Engineer: The target is the phosphocarrier protein HPr from Bacillota.

Target sequence: MIEKKFVLETEEGLHARPASMLAKATMKYKCNIKLYKGSDKTNVYQPKSILSLMSVGAGKGELLTFVTDGDDEGEAMASIAGLFTSNFKG

Starting minibinder sequence: SEEEFYELIDEFIELFEEFEAASPEERRELRARLERLLRMLEKMERLYPGFEDPEKMEKLTDVLEKLGEF

Predicted starting complex, target first:
């Protein structure tokens, strides 16, 4: 199980384009993937679902916590980290 | 119901096809309808979180990506 936090820096927040990139990237992996807003684990979001990602309501500057858990958890987290590092420039 | 969720996704995709073919004037009203459907889909996703149709989810993802470019 890997847990990492990233700051969302896109001007549009976690809207259609960044959400689609994240969903497409995470769909490739078999591990369980969860998303939380900041450190608040009350609501669990599913990064493999674009509908779930868009429902987060995250804007620029939001701290997002990802958890990957499974055999390919490392590769999944690396892909997620790459999107944030590139600021979703694809 | 879960069946209603999938039917609503199909409706969204069909409405987007209409939006894509529409004139700029017509797109304003169609966009408002698409946004209403999207909010309903977001709510239903939270009620039925076990999405088991990856092909339909991939199609929805592609449609939403395209919509974001308009």
């Amino acid at each position: 199980m890997i847990e990492k936090k990233f700051v969302l820096e896109t001007e549009e927040g976690l809207h259609a384009r960044p959400a689609s990139m994240l969903a497409k990237a995470t769909m490739k992996y078999k591990c369980n993937i969860k998303l939380y807003k900041g450190s608040d684990k009350t609501n669990v979001y599913q990064p493999k679902s674009i509908l779930s990602l868009m429902s987060v309501g995250a804007g620029k500057g939001e701290l997002l916590t990802f958890v990957t858990d499974g055999d390919d958890e490392g590769e999944a987290m690396a892909s997620i980290a790459g999107l944030f590092t590139s600021n979703f420039k694809g | 119901s879960e069946e209603e969720f999938y039917e609503l996704i199909d409706e969204f995709i069909e409405l987007f096809e209409e939006f894509e073919a529409a004139s700029p004037e017509e797109r304003r009203e169609l966009r408002a309808r698409l946004e209403r459907l999207l909010r309903m889909l977001e709510k239903m996703e939270r009620l039925y979180p076990g999405f088991e149709d990856p092909e339909k989810m991939e199609k929805l993802t592609d449609v939403l990506e395209k919509l974001g470019e308009f």

Analyst: All structures and binding effects discussed here are computed predictions, not experimental measurements.

Engineer: What does E42I do in the binder's second helix?

Analyst: Predicted affinity is higher, and this candidate becomes the reference, the design that further substitutions build on and are compared with. Binder Glu42 lies against target Met54 and Ser55, and Ile42 keeps both partners. A branched hydrocarbon probably suits the nonpolar methionine better than a carboxylate, which is costly to shield from water.

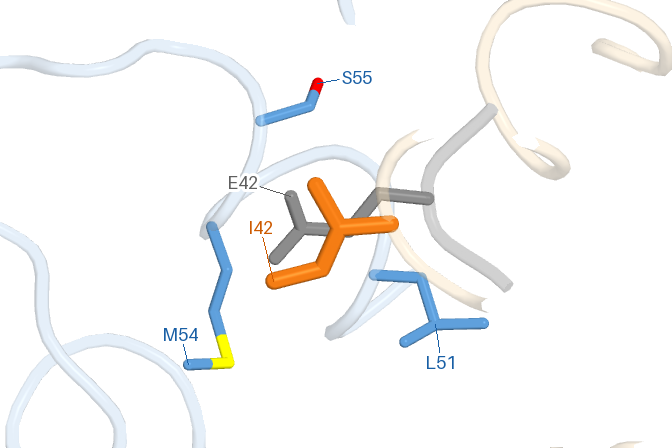
E42I, with the old side chain in gray, the new one in orange, and target Leu51, Met54 and Ser55 in blue. Here and below, any dashes link polar atoms that lie close in one sampled model; the discussion ignores those that don't recur across predictions.

Engineer: How about F5Y in the first helix with L64E in the third?

Analyst: The pair is computed to be strongly unfavorable. In the reference, binder Phe5 rests on target Leu51, and binder Leu64 on target Ile50. The candidate has no reliably predicted placement, so its contacts are unknown. A charge beside Ile50 is a plausible cause, though the added tyrosine hydroxyl may also matter.

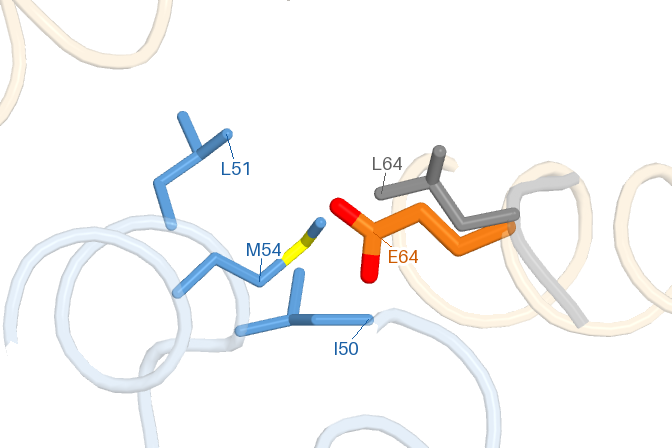
L64E overlaid on the reference pose, with target Ile50, Leu51 and Met54.

Engineer: And E45Y in the second helix, with P49N in the adjoining loop?

Analyst: These are expected to reduce affinity, so the reference stays. Binder Tyr45 keeps the glutamate's contacts with target Leu51 and Ser52 and adds a hydrogen bond to target Ser49. Binder position 49 has no stable target partner either way. Elsewhere, binder Leu38 and Glu65 gain target Met54 and Ser20, respectively, while binder Met57 loses target Ser49. Added contacts need not mean a better prediction.

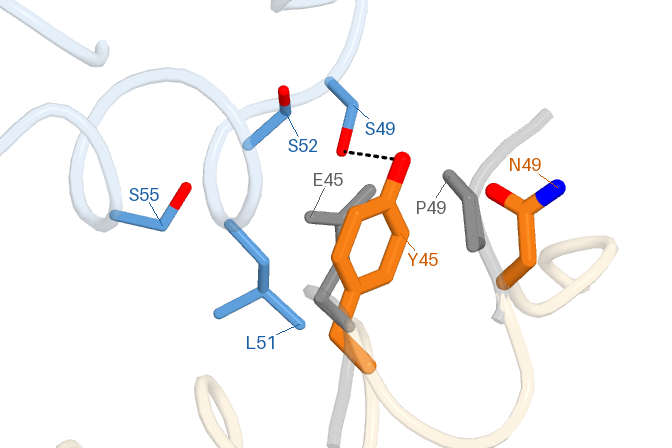
E45Y and P49N, with target Ser49, Leu51, Ser52 and Ser55.

Engineer: What happens with F5M, L41I and L64W, one in each helix?

Analyst: Predicted affinity is much lower. Binder Phe5 and Leu41 normally meet target Leu51, and binder Leu64 meets target Ile50, but this candidate cannot be placed with confidence. All three replacements are hydrophobic, which suggests that shape matters too. Tryptophan may be too bulky, although its effect is not isolated.

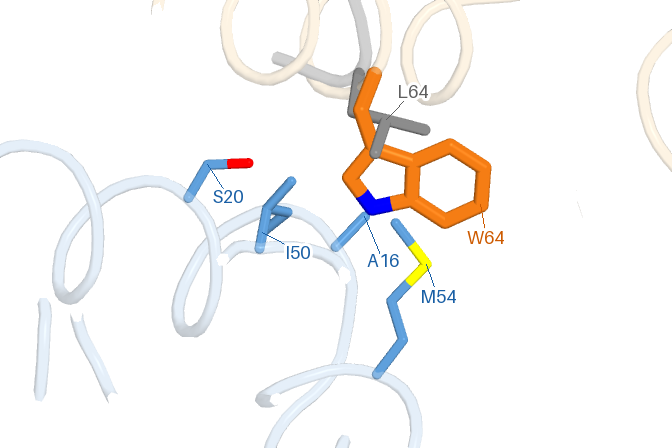
L64W, with target Ala16, Ser20, Ile50 and Met54.

Engineer: Suppose E45Y comes with E58L and E65Q in the third helix?

Analyst: The predicted effect is negative. Binder position 45 still touches target Leu51 and Ser52, and binder position 58 still only grazes target Met27. Binder Gln65 reaches target Ser20 but trades the salt bridge to target Lys24 for a hydrogen bond, possibly a costly loss of charge pairing. Binder Met57 also moves from target Ser49 to Leu51, while binder Glu52 hydrogen-bonds to that serine and binder Leu38 meets target Met54.

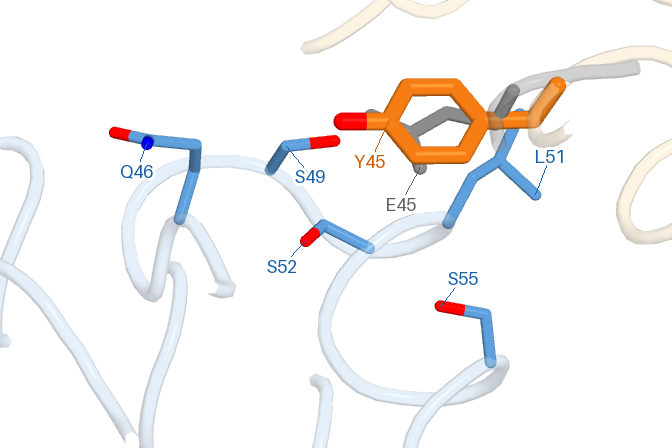
E45Y, with target Gln46, Ser49, Leu51, Ser52 and Ser55.

Engineer: What about E45L with M57Y in the third helix?

Analyst: This combination is expected to reduce affinity sharply. In the reference, binder Glu45 lies against target Leu51 and Ser52, and binder Met57 against target Ser49. No dependable binding geometry emerges for the candidate. A rigid ring may fit poorly where methionine can bend, or position 45 may need a polar group.

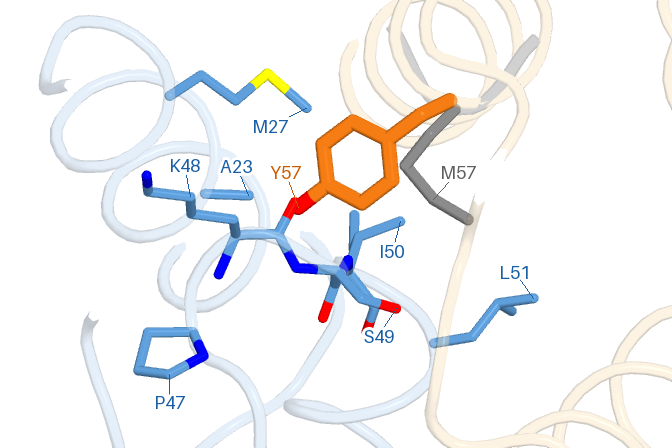
M57Y superimposed on the reference pose, with target residues including Met27, Lys48, Ser49 and Ile50.

Engineer: How do E45N, E58L and L64V fare?

Analyst: They are computed to be favorable, and all three enter the reference. Binder Asn45 keeps target Leu51 but lets go of Ser52, and binder Leu58 brushes target Met27 as the glutamate did. Binder Val64 retains target Ile50 and adds Ala16, while binder Glu65 gains target Ser20. Smaller side chains at 45 and 64 may let the helices settle better, but no single substitution can take the credit.

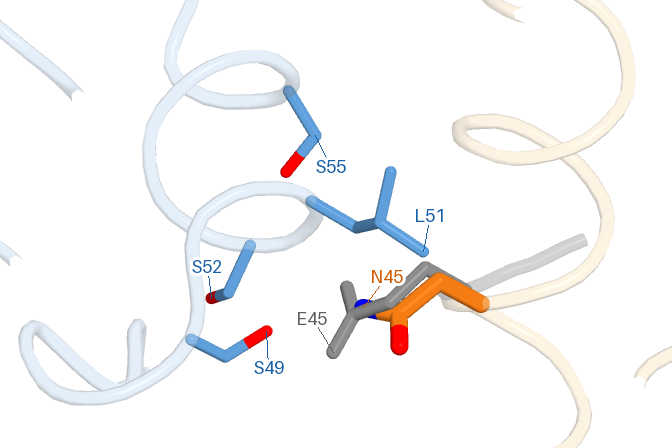
E45N, with target Ser49, Leu51, Ser52 and Ser55.

Engineer: What do L60I, T61F and V64Y do along the third helix?

Analyst: The predicted effect is strongly negative. All three original binder residues touch target Ile50. Binder Leu60 also reaches target Leu51, binder Val64 reaches target Ala16, and binder Thr61 nestles among target Ser20, Lys24 and Met27. The candidate yields no trustworthy pose, perhaps because two aromatic rings overcrowd this closely fitted face.

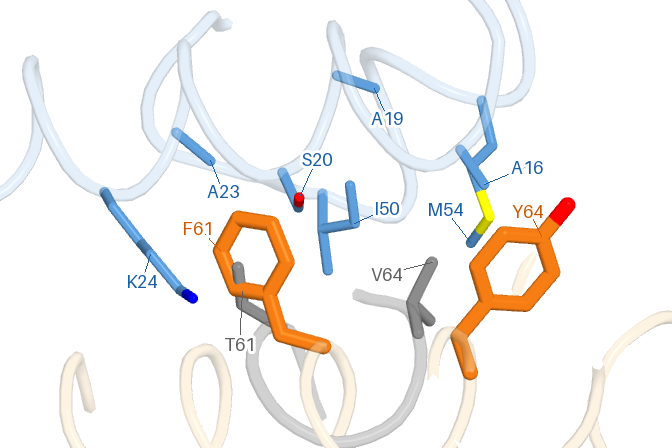
T61F and V64Y, with target residues including Ala16, Ser20, Lys24 and Ile50.

Engineer: And I42R with the loop substitution Y48N?

Analyst: Predicted affinity is lower. Binder Arg42 touches target Leu51 in place of the isoleucine's partners, Met54 and Ser55, and binder Met57 loses target Ser49. Binder position 48 has no lasting target contact in either form. Together with the glutamate result, this suggests that position 42 prefers a nonpolar side chain, though the loop change could contribute.

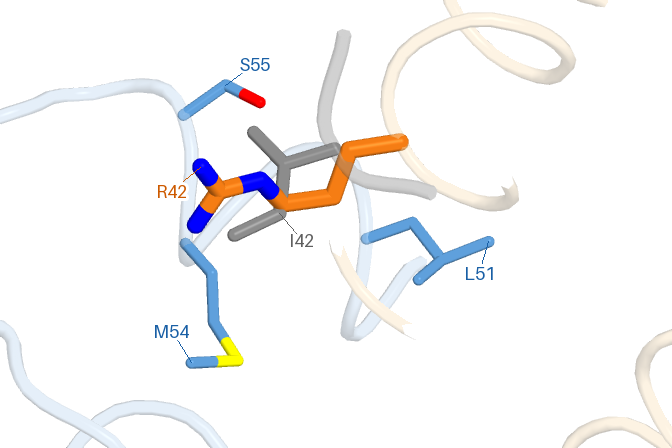
I42R, with target Leu51, Met54 and Ser55.

Engineer: What is the result of R36E, N45Y and E65Q?

Analyst: The set is computed to be unfavorable. Binder position 36, in the second helix, stays off the interface. Binder Tyr45 adds target Ser52 to the existing Leu51 contact, and binder Gln65 again swaps the salt bridge with target Lys24 for a hydrogen bond. Tyr45 and Gln65 both recur in poorer candidates, but neither appears as a lone substitution.

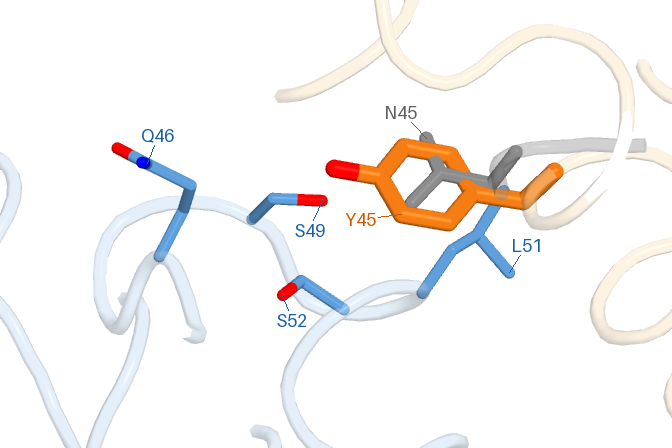
N45Y, with target Gln46, Ser49, Leu51 and Ser52.

Engineer: What about L60H alone?

Analyst: Predicted affinity is far lower. Binder Leu60 covers target Ile50 and Leu51, and with histidine there the binder has no convincing placement. Here one substitution is responsible. The likely reason is that a polar imidazole is poorly accommodated against two hydrocarbon side chains that offer it no hydrogen bonds.

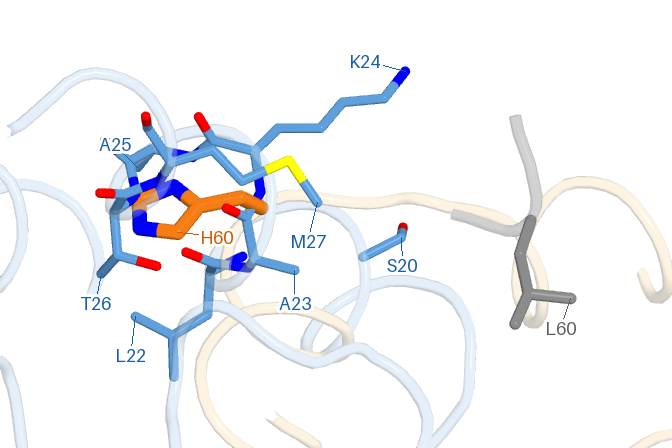
L60H overlaid on the reference pose, with target residues including Ser20, Ala23, Lys24 and Met27.

Engineer: How about R28K in the second helix and K59E in the third?

Analyst: Predicted affinity is essentially unchanged, and the reference is kept. Neither binder position engages the target steadily before or after, which probably explains why even a charge reversal is tolerated.

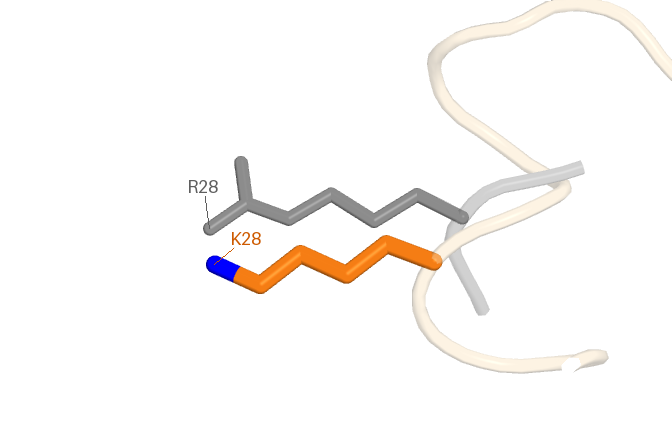
R28K, with no target residue near enough to be drawn.

Engineer: What follows from D62S, V64L and E65T in the third helix?

Analyst: They are expected to reduce affinity greatly. Binder Asp62 and Glu65 both form salt bridges with target Lys24, whereas Ser62 has no stable partner and Thr65 only skims target Ser20 and Lys24. Binder Leu64 keeps target Ile50 but loses Ala16, and binder Leu60 comes off target Ile50. Leaving the lysine without an acidic partner and loosening the hydrophobic packing may both contribute.

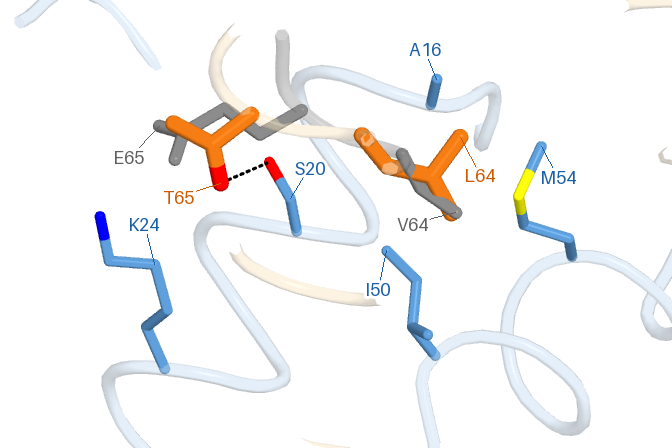
V64L and E65T, with target Ala16, Ser20, Lys24, Ile50 and Met54.

Engineer: And M57Q, L58M and L60F in the same helix?

Analyst: The predicted effect is about neutral, so they are not carried forward. Binder Gln57 keeps target Met27 and exchanges the Ser49 contact for a hydrogen bond to the backbone of target Lys48. Binder Met58 lies against target Lys24 and Met27, where leucine only grazes the latter, and binder Phe60 preserves the contacts with target Ile50 and Leu51. Binder Asn45 gains a hydrogen bond to target Ser49, while binder Val64 loses target Ala16. In this company, position 60 seems to accept a nonpolar ring.

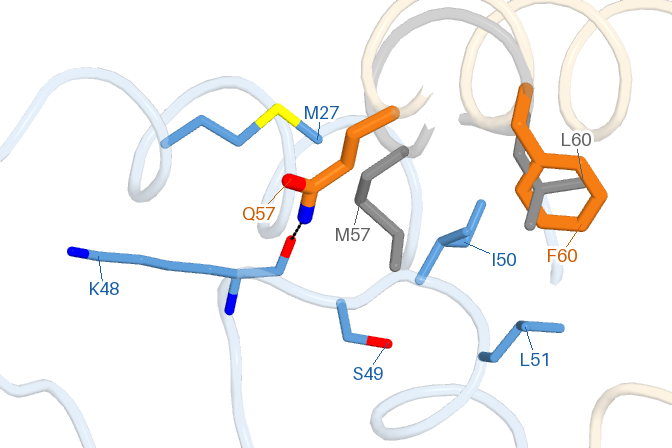
M57Q and L60F, with target Met27, Lys48, Ser49, Ile50 and Leu51.

Engineer: What do L58F, L60A and E65I give?

Analyst: This candidate is computed to be highly unfavorable. Binder Phe58 sits more fully on target Met27, but binder Ala60 loses target Ile50 and hardly reaches Leu51, and binder Ile65 touches target Lys24 without a salt bridge. The binder shifts: its Phe5 leaves target Leu51, its Phe51 meets target Gln46, and its Thr61 gives up target Ser20 and Lys24 while hydrogen-bonding to the backbone of target Ile50. Lost bulk at 60 and lost charge at 65 plausibly unseat it.

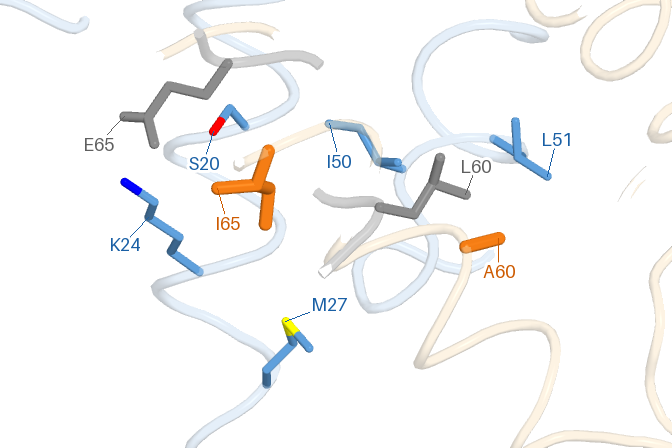
E65I and L60A, with target Ser20, Lys24, Met27, Ile50 and Leu51.

Engineer: What does E7A do in the first helix?

Analyst: Predicted affinity stays about the same, and the reference keeps Glu7. Neither glutamate nor alanine makes a persistent target contact from this binder position.

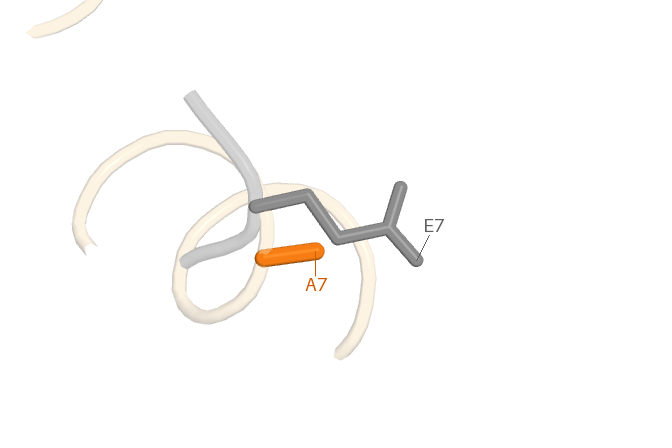
E7A, with no target residue close enough to show.

Engineer: How about D62N and G68A in the third helix?

Analyst: The pair is expected to enhance affinity and joins the reference. Binder Asn62 hydrogen-bonds to target Lys24 in place of the aspartate's salt bridge, while binder Glu65 keeps its own. Binder Ala68 lightly touches target Ala16 and Arg17, where glycine grazes only Ala16. These contacts do not clearly explain the gain. Alanine may stabilize the helix, and one acidic partner may be enough for the lysine, but the two effects are not separated.

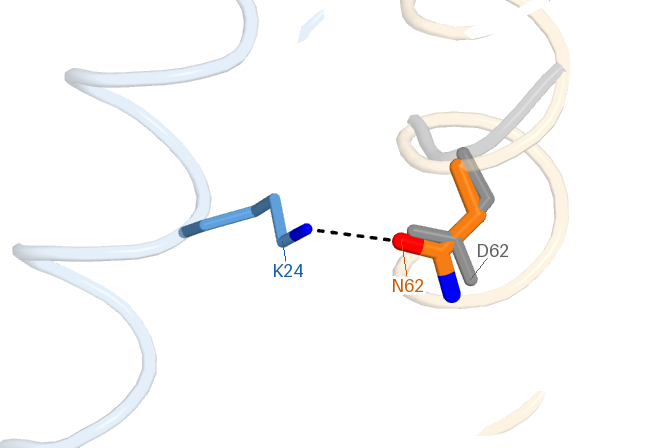
D62N, with target Lys24.

Engineer: Which design comes out best overall?

Analyst: The current reference, carrying E42I, E45N, E58L, D62N, L64V and G68A. Its predicted affinity is much higher than that of the starting design, and its interface is modelled with confidence.

Final sequence: SEEEFYELIDEFIELFEEFEAASPEERRELRARLERLLRMLIKMNRLYPGFEDPEKMLKLTNVVEKLAEF

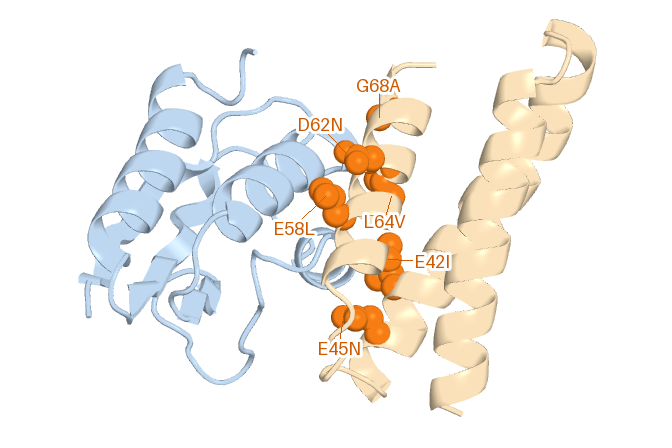
The whole final complex, with the target in pale blue, the binder in pale orange and side chains that differ from the start as orange spheres.

Engineer: So what does this target want from a binder?

Analyst: The predictions favor well-fitted nonpolar cover for target Ile50, Leu51 and Met54. Binder Leu60 spans the first two, binder Phe5 and Leu41 also meet the leucine, and binder Leu38 and Ile42 meet the methionine. The clearest lessons come from single substitutions: isoleucine is preferred to glutamate at 42, and leucine strongly to histidine at 60.

The rest is inferred from combined substitutions. On the binder, the predictions favor compact side chains in Asn45, Thr61 and Val64, a sizeable hydrophobe at 60, and a flexible residue at 57, which lies beside target Met27 along with binder Leu58. They also favor binder Glu65 as the charged partner of target Lys24, with neutral Asn62 sufficient alongside it. The binder features to avoid are charge at 42 or 64, histidine or alanine at 60, aromatic rings at 45, 57, 61 or 64, and loss of the acid at 65.